Interviewer: The target is a DUF1573 domain-containing protein from Bacteroidota, and the binder is a nanobody. The two chains are as follows.

Target sequence, possibly one domain of the full protein: MKKFIITAFIAVSGMIAQAQTTPEVENKKQADIAFDKETHDFGAIPQNIPATYTFTFKNSGKEPLIVTNAVASCGCTTPEWTKEPIMPGKKGFIKATYNAASLGVFNKAVTVMSNGKKGTLTLYIKGDVKAPGEIQPGSKTVN

Starting nanobody: QVQLQESGGGLVQAGGSLRLSCAASGNIISSYANGWYRQAPGKEREFVAAILPNGQTSYADSVKGRFTISRDNAKNTVYLQMNSLKPEDTAVYYCASGNFRYWGQGTQVTVSS

Every effect on binding discussed here comes from a computed interface score rather than an experiment, and the structures are computed models too. The first step is the replacement of alanine 50 to aspartate. What does the alanine do beforehand?

Designer: Counting residues sequentially along each chain, Ala50 is in the nanobody's CDR2, where its small side chain rests against Pro85 in a target loop. The replacement is predicted to destabilize the complex strongly, so the starting design remains the incumbent. The model no longer settles on a reliable arrangement, which leaves no new contacts to describe. Aspartate is both bulkier than alanine and charged, and either property could plausibly be a poor match for a proline.

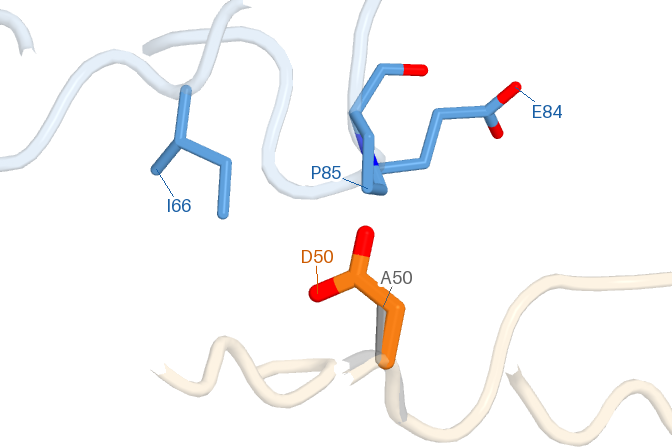
Alanine 50 to aspartate, with the old side chain in gray, the new one in orange and the target's Ile66, Glu84 and Pro85 in blue. Only one of the repeated predictions is pictured each time, with dashes for its possible hydrogen bonds; the text goes by what most predictions agree on, which may be fewer bonds.

Interviewer: Next comes serine 58 to glutamate. What is at stake there?

Designer: Ser58, also in CDR2, touches the target's Ile66, and its side chain hydrogen-bonds to the backbone of Lys83. Glutamate in its place is predicted to destabilize the complex, again by a wide margin, and the incumbent stands. There is no trustworthy pose for the variant, so the fate of that hydrogen bond can't be read directly. A likely reason is size: glutamate is much longer than serine, and it brings a charge close to a greasy isoleucine.

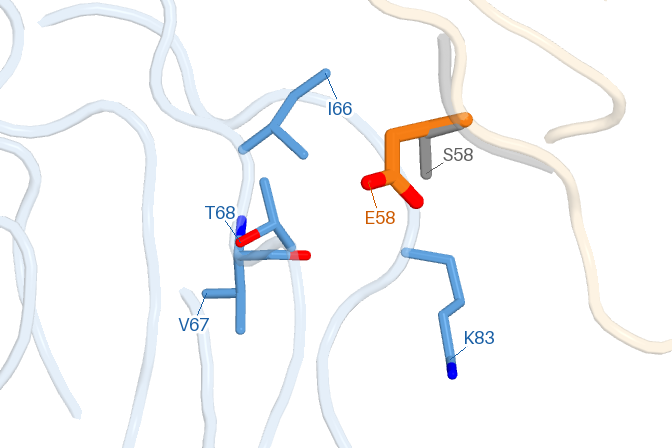
Serine 58 to glutamate, shown near the target's Ile66, Val67, Thr68 and Lys83.

Interviewer: The following step moves to CDR3: asparagine 99 to alanine. What does the asparagine contact?

Designer: Asn99 sits against two target loop residues, Pro64 and Met87. Cutting it back to alanine is predicted to be strongly destabilizing for the complex, and the incumbent is unchanged. The predicted interface loses its definition, so nothing can be said about what Ala99 touches. Alanine is smaller and lacks the polar amide, and losing one or both probably matters.

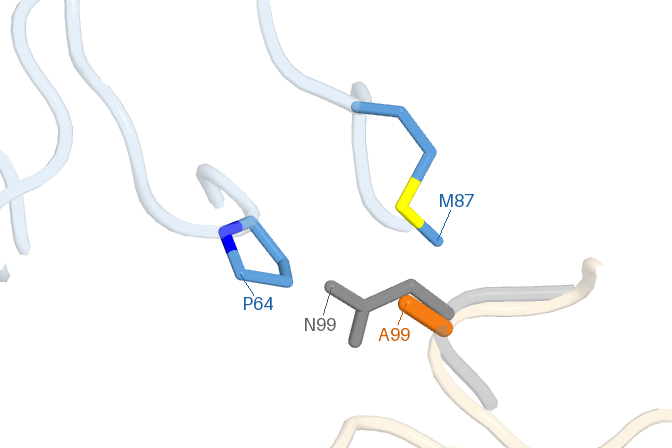
Asparagine 99 to alanine, shown with the target's Pro64 and Met87.

Interviewer: Back to position 50, this time alanine 50 to arginine. Does the starting contact differ from before?

Designer: No, Ala50 still lies against the target's Pro85, with the acidic Glu84 as that proline's neighbor in sequence. Arginine is predicted to destabilize the complex strongly, and the design isn't carried forward. Once more the model gives no dependable placement. Aspartate and arginine carry opposite charges, yet both fare badly here, so the sign of the charge is unlikely to be the whole story. Both are larger than alanine, which points toward limited room.

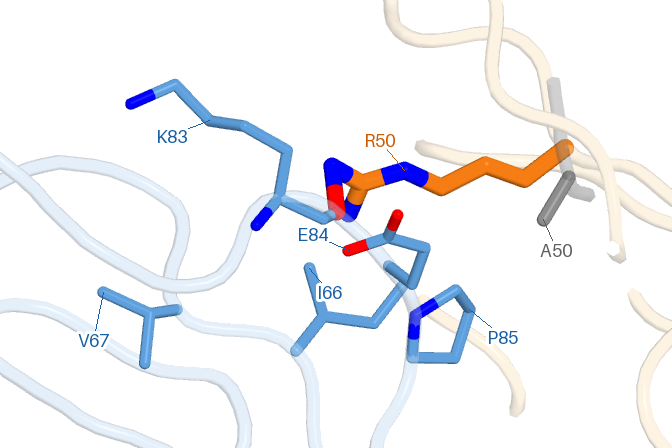
Alanine 50 to arginine, shown with the target's Ile66, Val67, Lys83, Glu84 and Pro85.

Interviewer: The next replacement is glutamine 56 to phenylalanine. What is the glutamine's role?

Designer: A small one. Gln56, in CDR2, only grazes the target's Thr68 and Asn115. Putting phenylalanine there is predicted to leave the complex about as stable as it was, so the incumbent stays. Yet the contacts do change: Phe56 now presses against both Thr68 and Asn115. Those two residues are polar, so a large aromatic ring may gain little from them, and more contact needn't mean a better prediction.

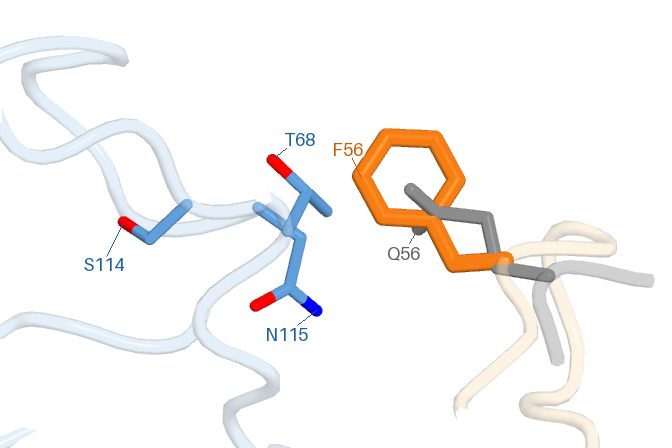
Glutamine 56 to phenylalanine, shown with the target's Thr68, Ser114 and Asn115.

Interviewer: Then leucine 52 to glutamate. Where does the leucine point?

Designer: Leu52, another CDR2 residue, nestles against the target's Ile66 and Pro85, both nonpolar. With glutamate there, the complex is predicted to be strongly destabilized, and the incumbent keeps its place. No reliable pose emerges. The probable reason is that a negative charge is a poor substitute for a greasy side chain facing greasy partners.

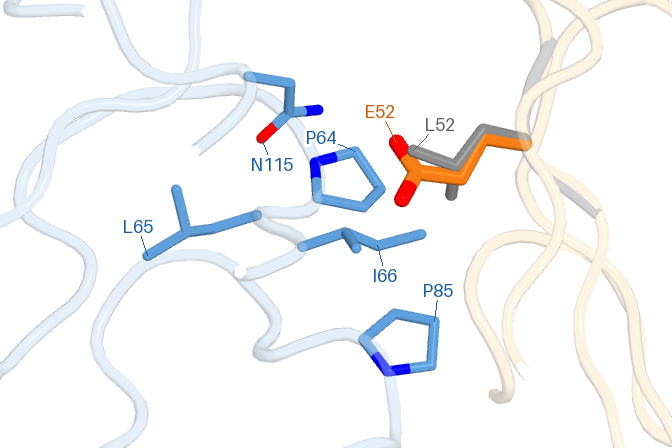
Leucine 52 to glutamate, shown with the target's Pro64, Leu65, Ile66, Pro85 and Asn115.

Interviewer: Position 56 returns, with glutamine 56 to isoleucine. What is the comparison?

Designer: It is still the starting design, with Gln56 making only slight contact with Thr68 and Asn115. Isoleucine is predicted to stabilize the complex, and this version becomes the incumbent. Ile56 rests on the target's Ile66 and Asn115. The contact with Ile66 is one that Phe56 doesn't make, so pairing two aliphatic side chains may be what helps.

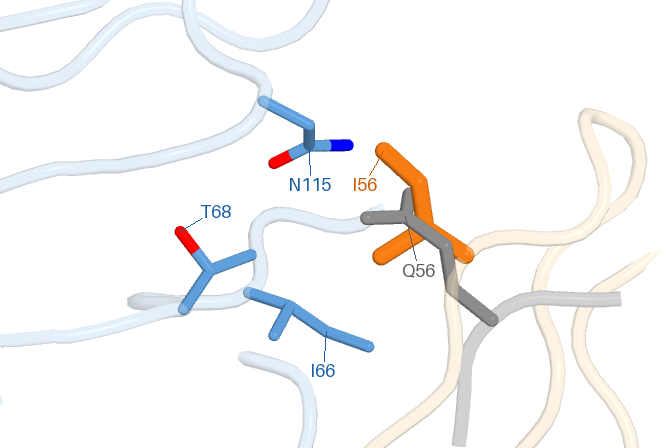
Glutamine 56 to isoleucine, shown with the target's Ile66, Thr68 and Asn115.

Interviewer: On that new incumbent, the step is leucine 52 to tyrosine. What does Leu52 touch now?

Designer: It lies against the target's Pro64 and Ile66. Tyrosine is predicted to destabilize the complex, and the effect is large, so the incumbent holds. The variant has no well-defined pose. Tyrosine is bulkier than leucine and carries a hydroxyl group, and this nonpolar spot seems to accommodate neither easily.

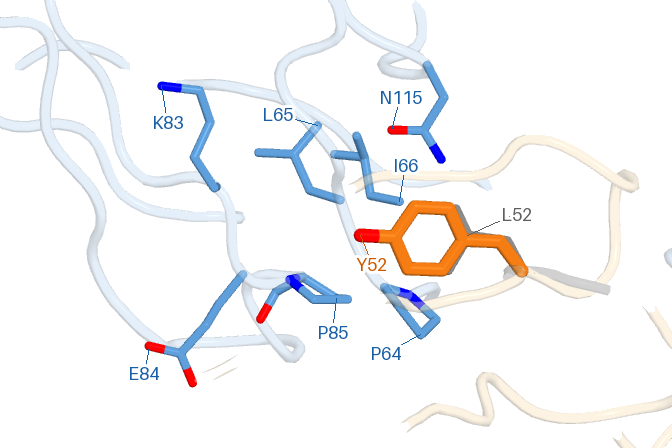
Leucine 52 to tyrosine, shown with the target's Pro64, Leu65, Ile66, Lys83, Glu84, Pro85 and Asn115.

Interviewer: In CDR3, the next replacement is phenylalanine 100 to tryptophan. What does the phenylalanine cover?

Designer: Phe100 covers Pro85 and Met87 of the target. The change to tryptophan is predicted to stabilize the complex, and the tryptophan version is the new incumbent. Trp100 touches the same two residues, so the list of contacts alone doesn't explain the gain. Tryptophan's larger aromatic surface offers a reasonable inference, since it can cover more of a proline and a methionine.

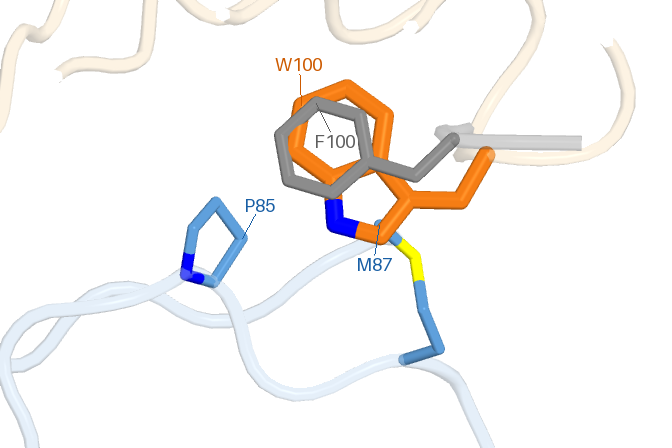
Phenylalanine 100 to tryptophan, shown with the target's Pro85 and Met87.

Interviewer: Position 50 comes up again: alanine 50 to methionine, which has no charge. What happens?

Designer: Ala50 still sits on the target's Pro85. Methionine is predicted to destabilize the complex strongly, and the incumbent stays. As with aspartate and arginine, the pose is not reliable. Because methionine is nonpolar, charge can't account for all three results. What they share is size, so the likeliest reading is that there is little space beside Pro85 at this position.

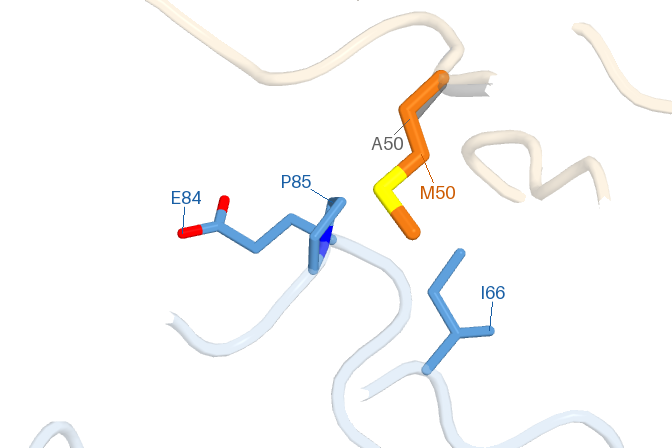
Alanine 50 to methionine, shown with the target's Ile66, Glu84 and Pro85.

Interviewer: Now tyrosine 59 to leucine. Is Tyr59 part of the interface?

Designer: Only at its edge: this CDR2 residue makes faint contact with the target's Lys83. The replacement is predicted to destabilize the complex, though less drastically than the methionine did, and it isn't kept. Leu59 makes the same faint contact, so the contacts don't explain the loss.

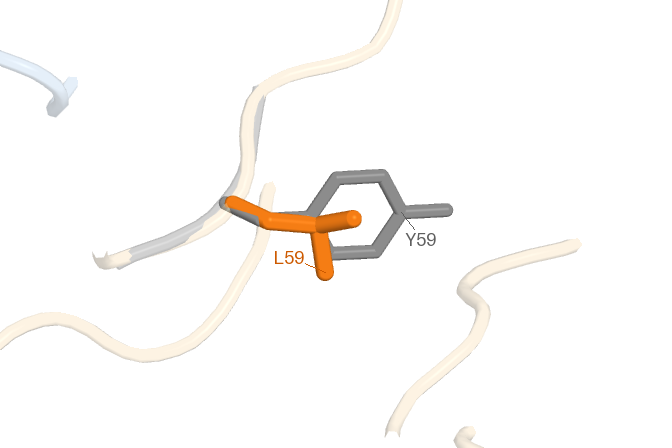
Tyrosine 59 to leucine, with no target residue close enough to be drawn.

Interviewer: Asparagine 99 to tryptophan is next. Does the larger side chain reach further?

Designer: It does. Asn99 touches Pro64 and Met87, and Trp99 touches both of those plus Glu63. Even so, the complex is predicted to be strongly destabilized, and the incumbent remains. Elsewhere, the binder's Ala33 loses its contact with Pro64, perhaps because the bulky ring crowds it out. Alanine and tryptophan both fail here, one smaller than asparagine and one larger, and both lack its amide.

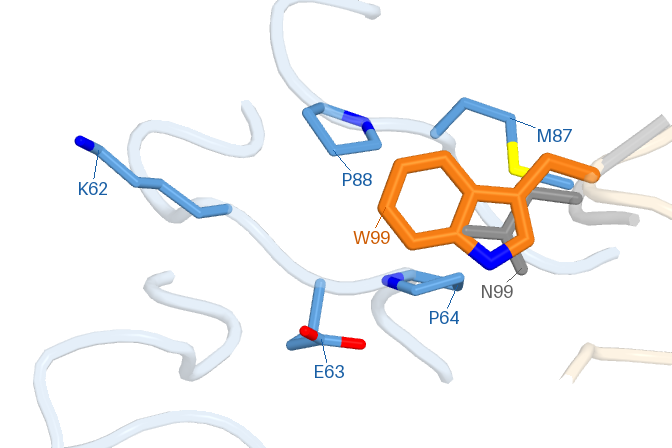
Asparagine 99 to tryptophan, shown with the target's Lys62, Glu63, Pro64, Met87 and Pro88.

Interviewer: And leucine 52 to alanine?

Designer: In the incumbent, Leu52 sits on the target's Ile66. Trimming it to alanine is predicted to be strongly destabilizing, so nothing is carried forward. The model finds no dependable arrangement. Alanine is nonpolar too, so greasiness alone doesn't seem to be enough; the side chain probably needs leucine's bulk to fill the space.

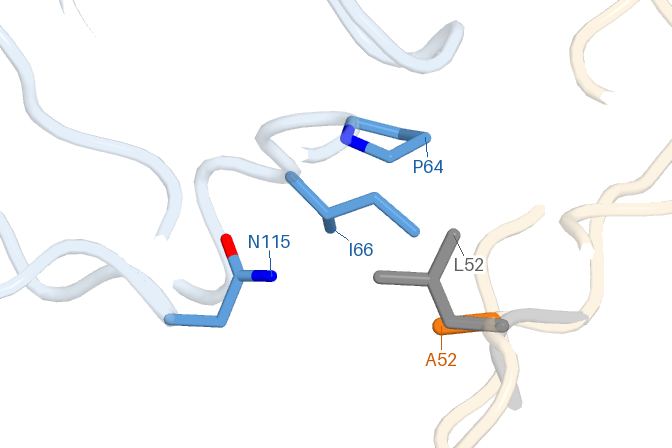
Leucine 52 to alanine, shown with the target's Pro64, Ile66 and Asn115.

Interviewer: The next step is in CDR1, alanine 33 to leucine. What does the alanine touch?

Designer: Ala33 touches only Pro64 of the target. Leucine is predicted to stabilize the complex and becomes part of the incumbent. Leu33 reaches both Pro64 and Pro85, and Leu52 picks up Asn115, while Asn99 gives up Met87. The larger nonpolar side chain probably helps by covering two prolines instead of one.

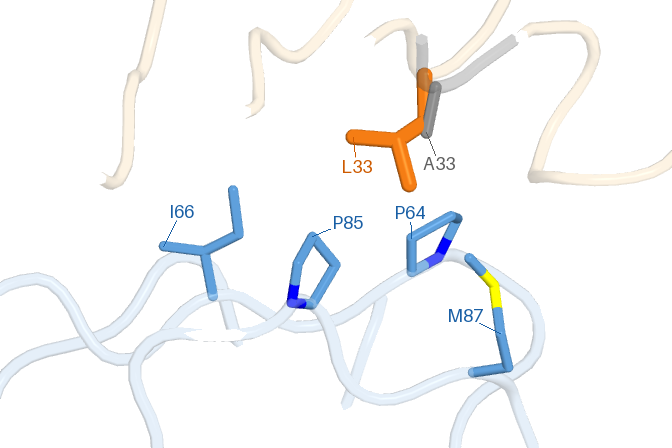
Alanine 33 to leucine, shown with the target's Pro64, Ile66, Pro85 and Met87.

Interviewer: Then leucine 52 to valine, a modest trim. How does it compare?

Designer: Leu52 now contacts Ile66 and Asn115. Valine is predicted to destabilize the complex, but less severely than glutamate, tyrosine or alanine did, and the incumbent stands. Val52 keeps Ile66 and loses Asn115, which Ile56 picks up instead. Valine's slightly shorter side chain probably fills the site less well.

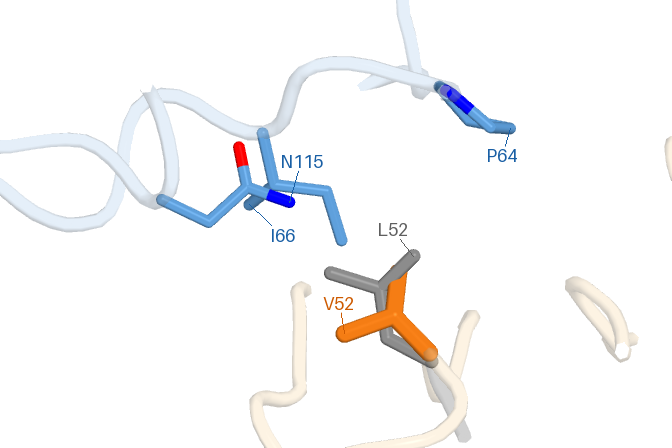
Leucine 52 to valine, shown with the target's Pro64, Ile66 and Asn115.

Interviewer: Which design is the overall best, then?

Designer: The incumbent from the alanine 33 to leucine step. It carries Leu33, Ile56 and Trp100, and is predicted to form a far more stable complex than the starting design.

Final nanobody: QVQLQESGGGLVQAGGSLRLSCAASGNIISSYLNGWYRQAPGKEREFVAAILPNGITSYADSVKGRFTISRDNAKNTVYLQMNSLKPEDTAVYYCASGNWRYWGQGTQVTVSS

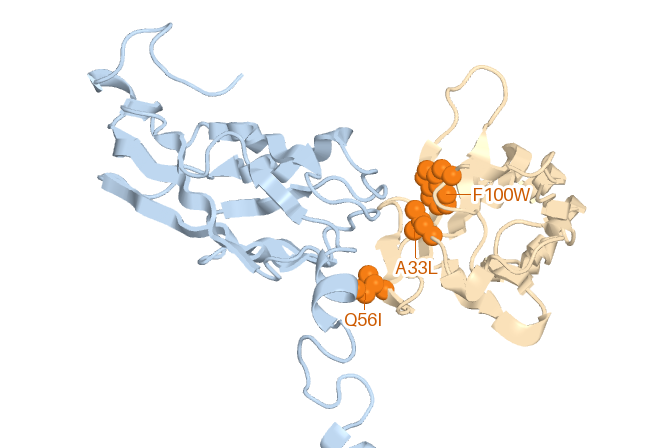
The whole final complex, with the target in pale blue, the nanobody in pale orange and the side chains that differ from the start as orange spheres.

Interviewer: What does this target want from a binder?

Designer: The predictions favor nonpolar side chains, each of the right size, over a loop surface built around Pro64, Ile66, Pro85 and Met87. Position 33 favors leucine over alanine, position 56 favors isoleucine over glutamine or phenylalanine, and position 100 favors tryptophan over phenylalanine.

Other positions look tightly constrained. Position 52 favors leucine: charge, extra bulk and trimming all score worse. Position 50 favors a small residue, as all three larger ones fail. Position 99 favors asparagine over both alanine and tryptophan, though whether its size or its amide matters more is unresolved. At position 58, serine is preferred to glutamate, the only alternative tried, and at position 59 tyrosine is preferred to leucine for reasons the contacts don't show.

The polar edge of the site is less explored. In the final model, Tyr37 hydrogen-bonds to Glu84, Asp61 forms a salt bridge with Lys83, and Phe47 lies against Lys83, Glu84 and Pro85. None of the three is ever varied, so keeping them is sensible but their value is untested. What the predictions advise against is placing charge or bulk at the snug CDR2 positions, or assuming that more contact always means tighter binding.